# Side-chain requirements of a minibinder against a bacterial esterase

The largely helical site studied on this esterase from Pseudomonadota mixes aromatic and aliphatic side chains with charged ones. A binder has to cover the nonpolar surfaces while leaving nearby charges either paired or solvated.

Target sequence: MAPLDSMDAYIAYAEKQAAFVSQVSLYTYIKTRAGTQWPKLFEDETYLKSMKMARWHIFGAAVADLSIYLGAMLVKRGAADARTAQDLSRQVIIRILSNYQQDDIPAKDFAEMTDEGLLRCDHADWTELAEGPAAFQPSADALIRWAPIADELKTLDEEIVRNSIHMRWINVRRDIKDNLVADAVIASA

Starting sequence of the 65-residue binder: MEPRITFDLKNMDPDKIWLTVMPLADRAGEPVIVTIKSKNGKTKTYTLKPDDDDVIFEIFKAIFR

Predicted complex (target, then binder):
Amino acid sequence: MAPLDSMDAYIAYAEKQAAFVSQVSLYTYIKTRAGTQWPKLFEDETYLKSMKMARWHIFGAAVADLSIYLGAMLVKRGAADARTAQDLSRQVIIRILSNYQQDDIPAKDFAEMTDEGLLRCDHADWTELAEGPAAFQPSADALIRWAPIADELKTLDEEIVRNSIHMRWINVRRDIKDNLVADAVIASA
Amino acid sequence: MEPRITFDLKNMDPDKIWLTVMPLADRAGEPVIVTIKSKNGKTKTYTLKPDDDDVIFEIFKAIFR
């Protein structure tokens, strides 16, 4: 894996990982529940609209999780103060999500999803770095909330679905910890 | 002979395209040649192998960016 030694390198990595974790987790959950009904679901325009909203909300939450993790890592490693961490984390969110505004997502909904992530940056405790099950809960919450699956089934599935996305995030956070060059990211900023 | 599939963003919902692509990326087997035609008529062709995260992500961007 190439080193994460600039804002551009981290943003490219975070965009890719947010896309994979969010979309593979969503796809796997729906495929497991749909079984042999899978091909018929995507002929339903109402279902596709629900998938579109799920894709957007889960992806946005994943981007925000990775953005805040960068800022917290920079503080933990002594490379940034809290204000710099906040500013750089906001940049990650803005630079990734601005590439994904689509015509079929109303501009108000796009802005609300982006502002939600920015608000998380503005309220983050940069001296705290969550690891393990406590980390990256907003993207897991978004997956449970937005997956187009009946609420009674979600209640049954919640623990398994949360554990699955949590396991994917463990690997991503390990790769960040092993490859992030915090002083180089600050120098490039 | 490698299987080939073309998706046209002028005529097909991007989420439907993506949900068709995901099973191809998930399967074991021979590569699939995927062509994405953008709304402006430009085409890009990808060789999609199982577990090729870089190509899968390039297709994701071609569909949704």

All structures and binding effects were computed predictions, not measurements. Each variant was compared with the template, the best design up to that point, and its mutations were discarded unless stated otherwise.

## 1. D53Y and F64V

In the binder's second helix, Asp53 rested on target Phe20, and Phe64 on target Arg55 and Tyr100. D53Y with F64V left the predicted hold far looser than the template's. No reliable complex emerged. Valine may have been too short to replace the ring, although either mutation could have been responsible.

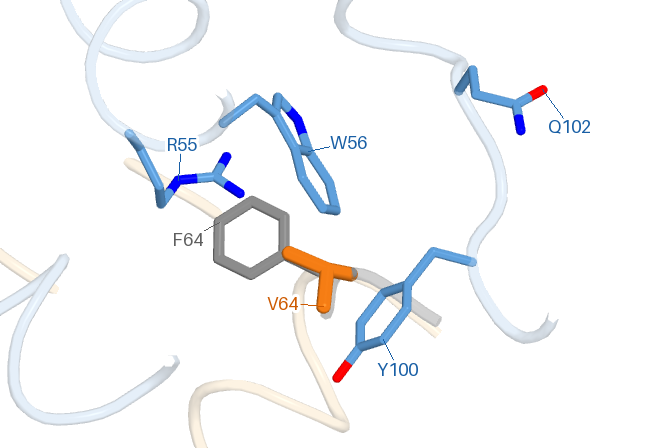
F64V near target Arg55 and Tyr100, with the old side chain gray, the new one orange and target residues blue. These views use one predicted model apiece and draw its polar contacts as dashes; some don't hold up in repeat predictions, and the text doesn't count them.

## 2. I56L and F57H

On the same helix, Ile56 touched target Phe20, while Phe57 lay against target Glu15, Lys16 and Ala19. I56L with F57H appeared to impair modelled binding. Leu56 kept its partner, and His57 exchanged target Ala19 for Phe20. Contacts on the binder's first helix also changed, suggesting a less favorable seating overall.

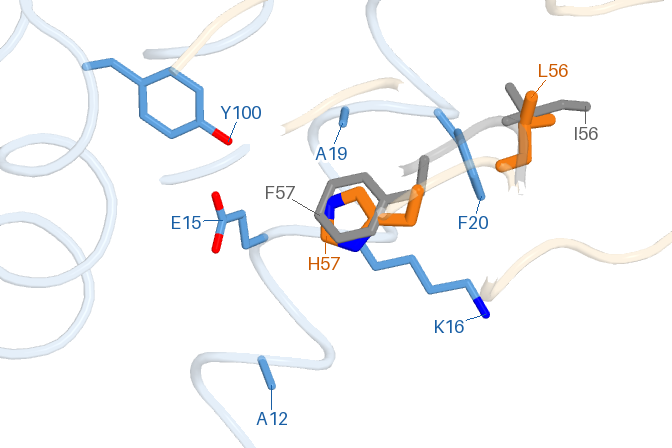
F57H and I56L beside target Glu15, Lys16, Ala19 and Phe20.

## 3. F57M and F60L

F57M was paired with F60L, one turn along, where Phe60 met target Ala19, Gln23 and Tyr100. Predicted binding went down sharply. The binder could not be placed with confidence, perhaps because leucine covered less of that surface than a broad ring.

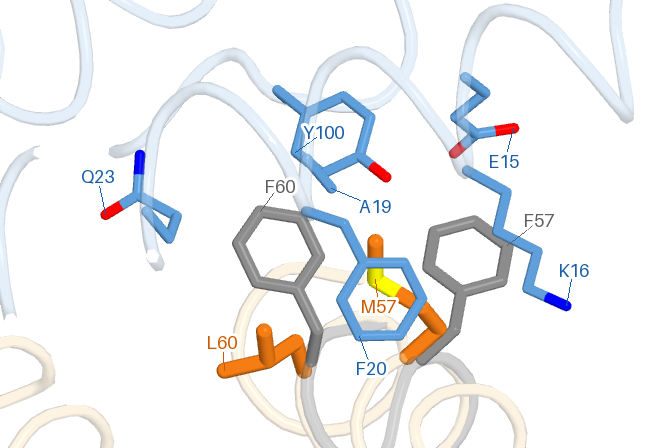
F57M and F60L overlaid on the template pose, near target Ala19, Gln23 and Tyr100.

## 4. F57M and F60M

Methionine replaced both of those binder rings, which had run along the target helix from Glu15 to Gln23. With F57M and F60M applied, binding was predicted to be greatly reduced. No dependable pose was found, suggesting that flexible hydrophobic chains were insufficient at one or both positions.

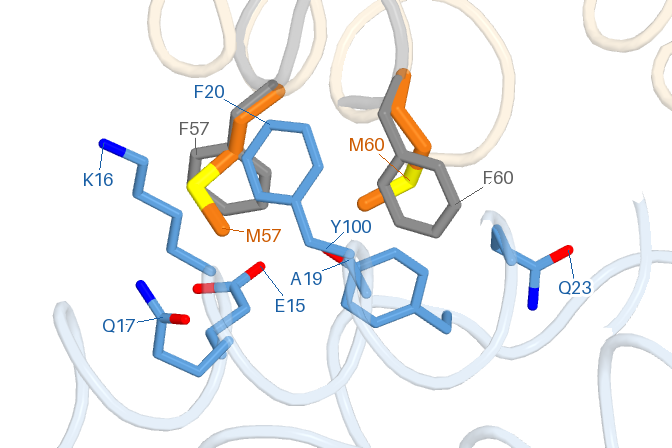
F57M and F60M overlaid on the template pose, near target Lys16, Ala19 and Tyr100.

## 5. D15H and F57M

Asp15, in the binder's first helix, formed salt bridges with target Lys52 and Arg55, while Phe57 adjoined target Ala19. D15H with F57M left the computed hold far looser. The geometry was unresolved, but removing a carboxylate from between basic residues plausibly contributed.

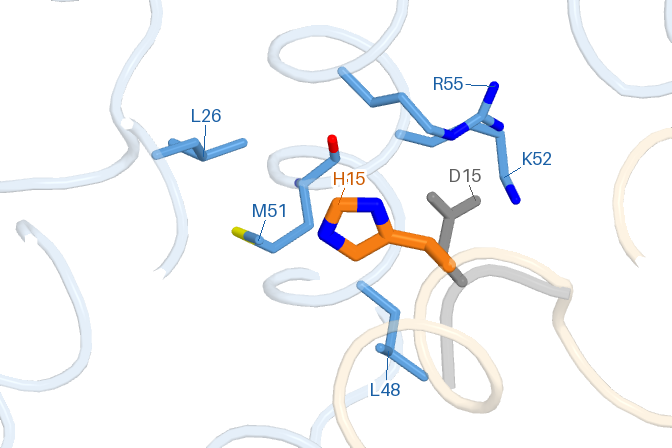
D15H overlaid on the template pose, near target Lys52 and Arg55.

## 6. W18L and F57N

Trp18 of the first helix leaned on target Gln23, and Phe57 on an earlier stretch of that target helix. W18L with F57N appeared to impair predicted binding severely. Losing the large indole may have mattered, though no trustworthy structure was available to distinguish the mutations.

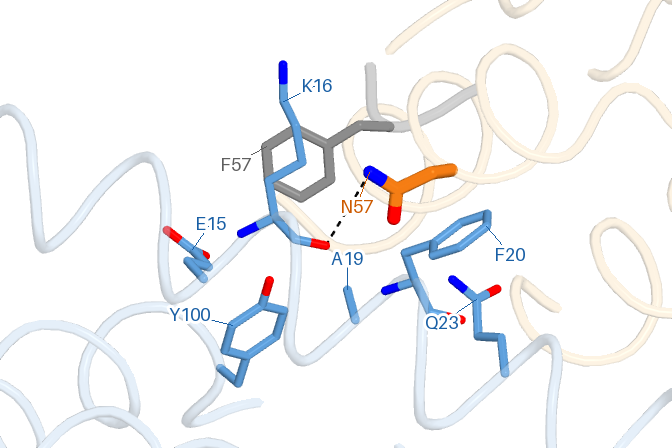
F57N beside target Glu15, Lys16 and Ala19.

## 7. L19M and F60L

Binder Leu19, in the first helix, sat against target Trp38, Phe42 and Met51, and Phe60 spanned target Ala19, Gln23 and Tyr100. Computed binding went down with L19M and F60L. Met19 traded target Met51 for Tyr27, while Leu60 retained only target Ala19. The reduced coverage at position 60 was a likely cost.

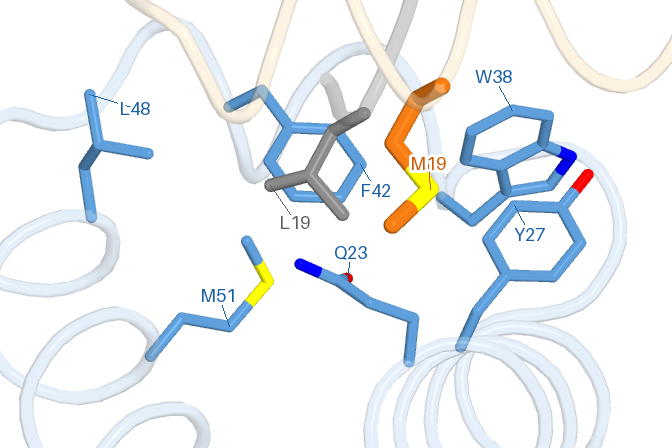
L19M among target Tyr27, Trp38, Phe42 and Met51.

## 8. D15N and I56V

D15N neutralized the binder's partner for target Lys52 and Arg55, and I56V shortened a side chain touching target Phe20. With both applied, expected binding was reduced. Val56 still reached its partner and Asn15 hydrogen-bonded to target Arg55, but the salt bridges at position 15 vanished, as did that from binder Asp13 to target Lys52. A neutral amide probably could not replace this charge pairing.

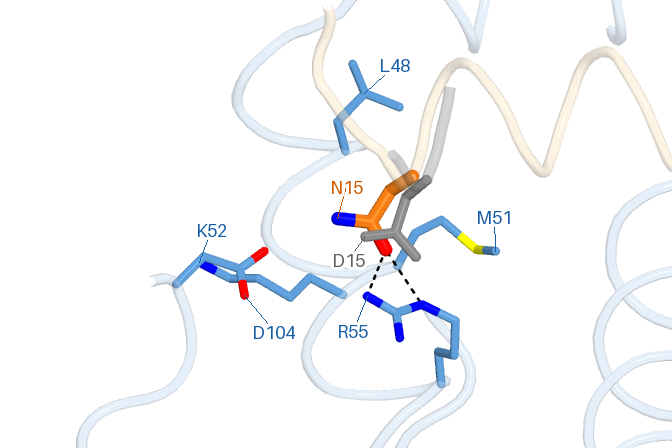
D15N near target Lys52, Arg55 and Asp104.

## 9. K16N and R65G

Binder Lys16, in the first helix, contacted target Leu48. The binder's terminal Arg65 paired with target Glu15 and lay along Asn99 and Tyr100. K16N with R65G left the modelled hold far looser. No credible arrangement resulted, possibly because glycine supplied neither arginine's charge nor its packing surface.

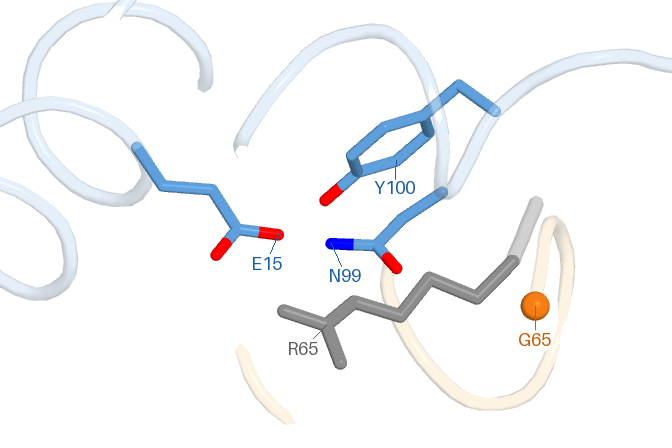
R65G overlaid on the template pose, near target Glu15, Asn99 and Tyr100.

## 10. F64V and R65N

Binder Phe64 and Arg65 both touched target Tyr100, and engaged target Arg55 and Glu15 respectively. F64V with R65N appeared to impair computed binding greatly. The placement was uncertain, but the shorter side chains presumably left the surface around target Tyr100 poorly covered.

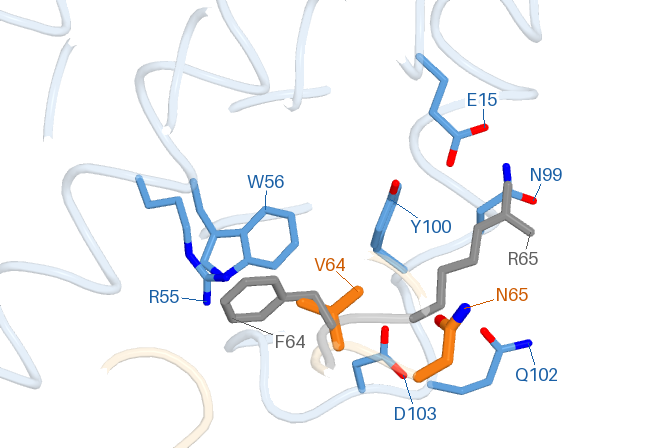
F64V and R65N near target Glu15, Arg55 and Tyr100.

## 11. P23F and D53P

Pro23 in the binder's first helix touched target Tyr27 and Trp38, and Asp53, early in the second, touched target Phe20. Predicted binding went up with P23F and D53P, and this variant became the template.

Both positions kept their partners. Binder Trp18 gained a hydrogen bond to target Gln23, and binder Met22 and Asp26 gained packing against target Gln23 and Lys31 respectively, although binder Asp13 lost its salt bridge. Phenylalanine may have offered its aromatic neighbors more surface, and proline may have steadied the start of its helix, but neither effect was isolated.

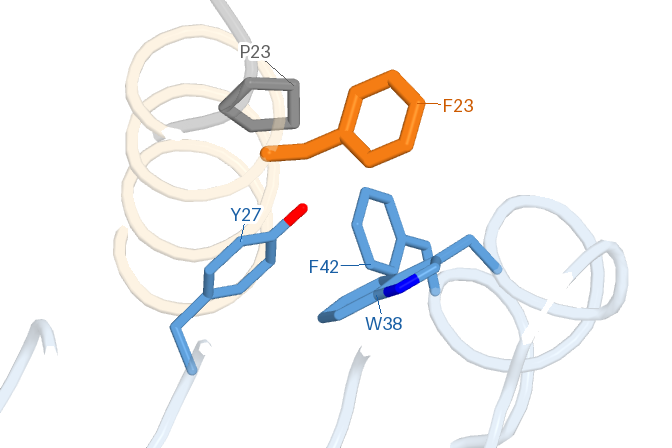
P23F beside target Tyr27, Trp38 and Phe42.

## 12. M22L and F57S

Binder Met22 lay against target Gln23, Val24 and Tyr27, and Phe57 against target Glu15, Lys16 and Ala19. With M22L and F57S applied, binding was predicted to be enhanced, and both were carried into the template.

Leu22 gave up target Val24, and Ser57 touched only target Lys16. However, binder Pro53 now reached target Lys16, and binder Lys61 reached target Glu15. A smaller residue may have let the second helix settle differently. In this background, at least, the ring at position 57 was dispensable.

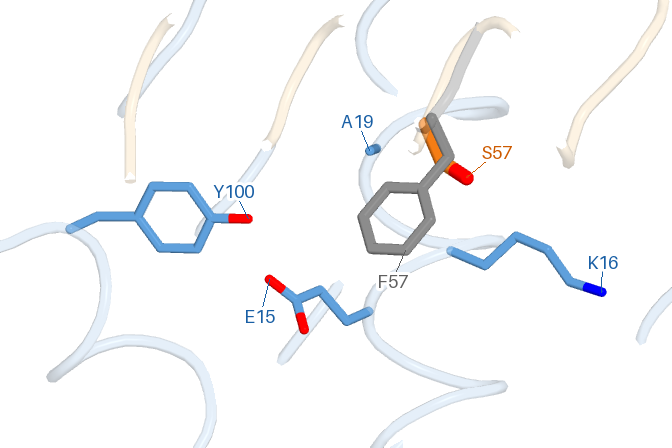
F57S beside target Glu15, Lys16 and Ala19.

## 13. P53Q and F60L

Binder Pro53 touched target Lys16 and Phe20, while Phe60 now nestled among target Ala19, Gln23, Arg55, Trp56, Phe59 and Tyr100. P53Q with F60L left the predicted hold far looser. Gln53 kept only target Phe20, Leu60 kept only target Gln23, and binder Asp51 lost its salt bridge to target Arg168. Leucine probably underfilled the aromatic pocket, and removing proline may have added to the loss.

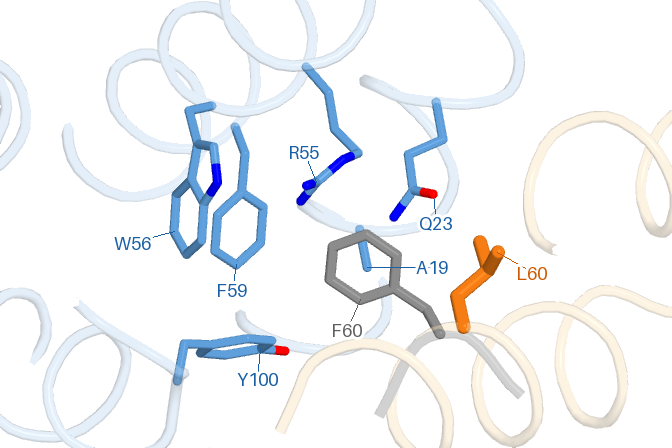
F60L among target Gln23, Trp56, Phe59 and Tyr100.

## 14. L48F and I56F

Binder Leu48, on the third strand, had no persistent target contact, whereas Ile56 met target Phe20. L48F with I56F appeared to have essentially no effect on modelled binding. Phe48 also lacked a steady partner, while Phe56 added target Ala19, Gln23 and Val24. These gains may have been offset on the first helix, where losses included the Trp18 hydrogen bond and the contact of Phe23 with target Tyr27.

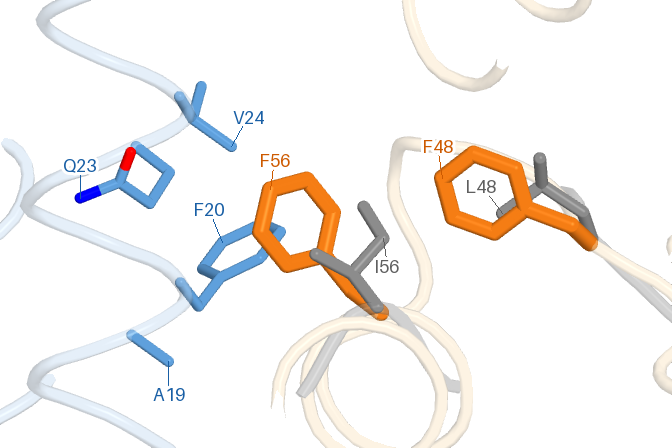
I56F and L48F, shown with target Ala19, Phe20, Gln23 and Val24.

## 15. L19F and L48F

L19F enlarged a binder residue resting on target Phe42, and L48F again altered the unengaged strand position. Computed binding went down. Phe19 additionally reached target Leu26, Trp38 and Met51, but binder Leu22, Phe23 and Phe60 parted from target Gln23, Tyr27 and Trp56 respectively. Since L48F had also occurred in the preceding neutral variant, crowding at position 19 seemed the likelier cause.

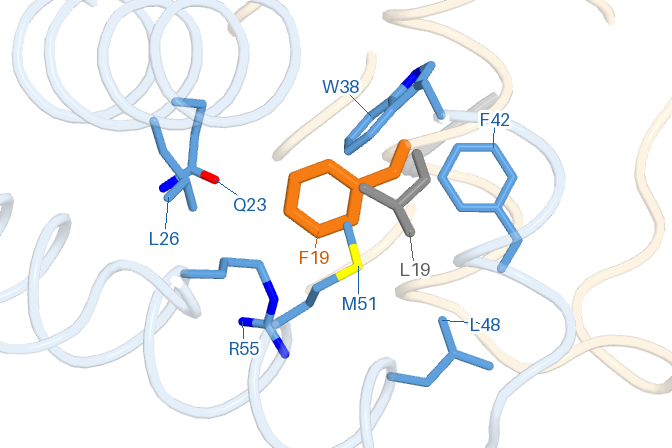
L19F among target Leu26, Trp38, Phe42 and Met51.

## 16. K61M and R65M

Binder Lys61 touched target Glu15, with which binder Arg65 formed a salt bridge. With K61M and R65M applied, expected binding was reduced. Met61 contacted target Glu15 and Lys16, and Met65 stayed against target Asn99 and Tyr100, but the salt bridge and a backbone hydrogen bond to target Gln102 disappeared. Packing alone apparently did not compensate for these polar interactions.

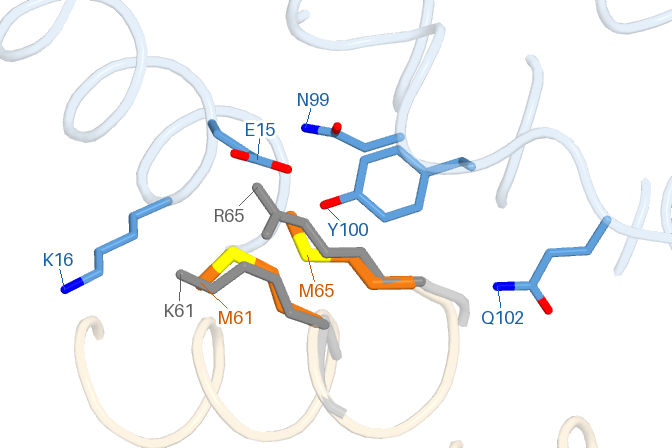
R65M and K61M near target Glu15, Asn99, Tyr100 and Gln102.

## 17. D26W and F60I

Asp26 of the first helix touched target Tyr27 and paired with target Lys31, while Phe60 occupied the aromatic pocket. D26W with F60I left the computed hold far looser. Trp26 added target Thr28 and Trp38 but forfeited the salt bridge, and Ile60 retained only target Ala19 and Gln23. Either loss could have outweighed the added surface.

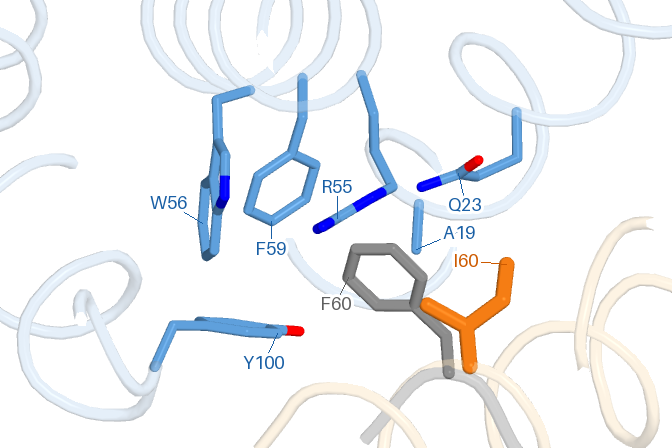
F60I among target Ala19, Gln23, Trp56, Phe59 and Tyr100.

## The resulting design and the preferences of the site

Variant 12 was the best overall, carrying M22L, P23F, D53P and F57S. Its interface was modelled with confidence, and its predicted binding was far better than that of the starting design.

Final sequence: MEPRITFDLKNMDPDKIWLTVLFLADRAGEPVIVTIKSKNGKTKTYTLKPDDPDVISEIFKAIFR

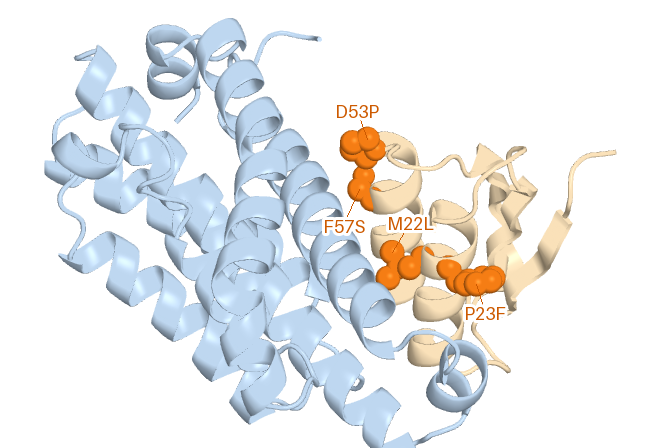
The final complex, with the target pale blue, the binder pale orange and side chains differing from the start as orange spheres.

The predictions favored an aromatic center bordered by complementary charges, although paired mutations made each assignment an inference. On the binder, this meant phenylalanines at 60 and 64 against target Trp56 and Tyr100, carboxylates at 15 and 26 facing target Lys52, Arg55 and Lys31, and arginine at 65 facing target Glu15. The first helix was best served by Trp18, leucines at 19 and 22, and Phe23 beside target Tyr27, and the second by compact Pro53 and Ser57.

The predictions argued against replacing Phe60 with a nonaromatic chain, shortening the terminal side chains or neutralizing the salt bridges. Extra bulk at binder positions 19, 26 or 56 brought new contacts, but came with losses elsewhere and no predicted gain in binding.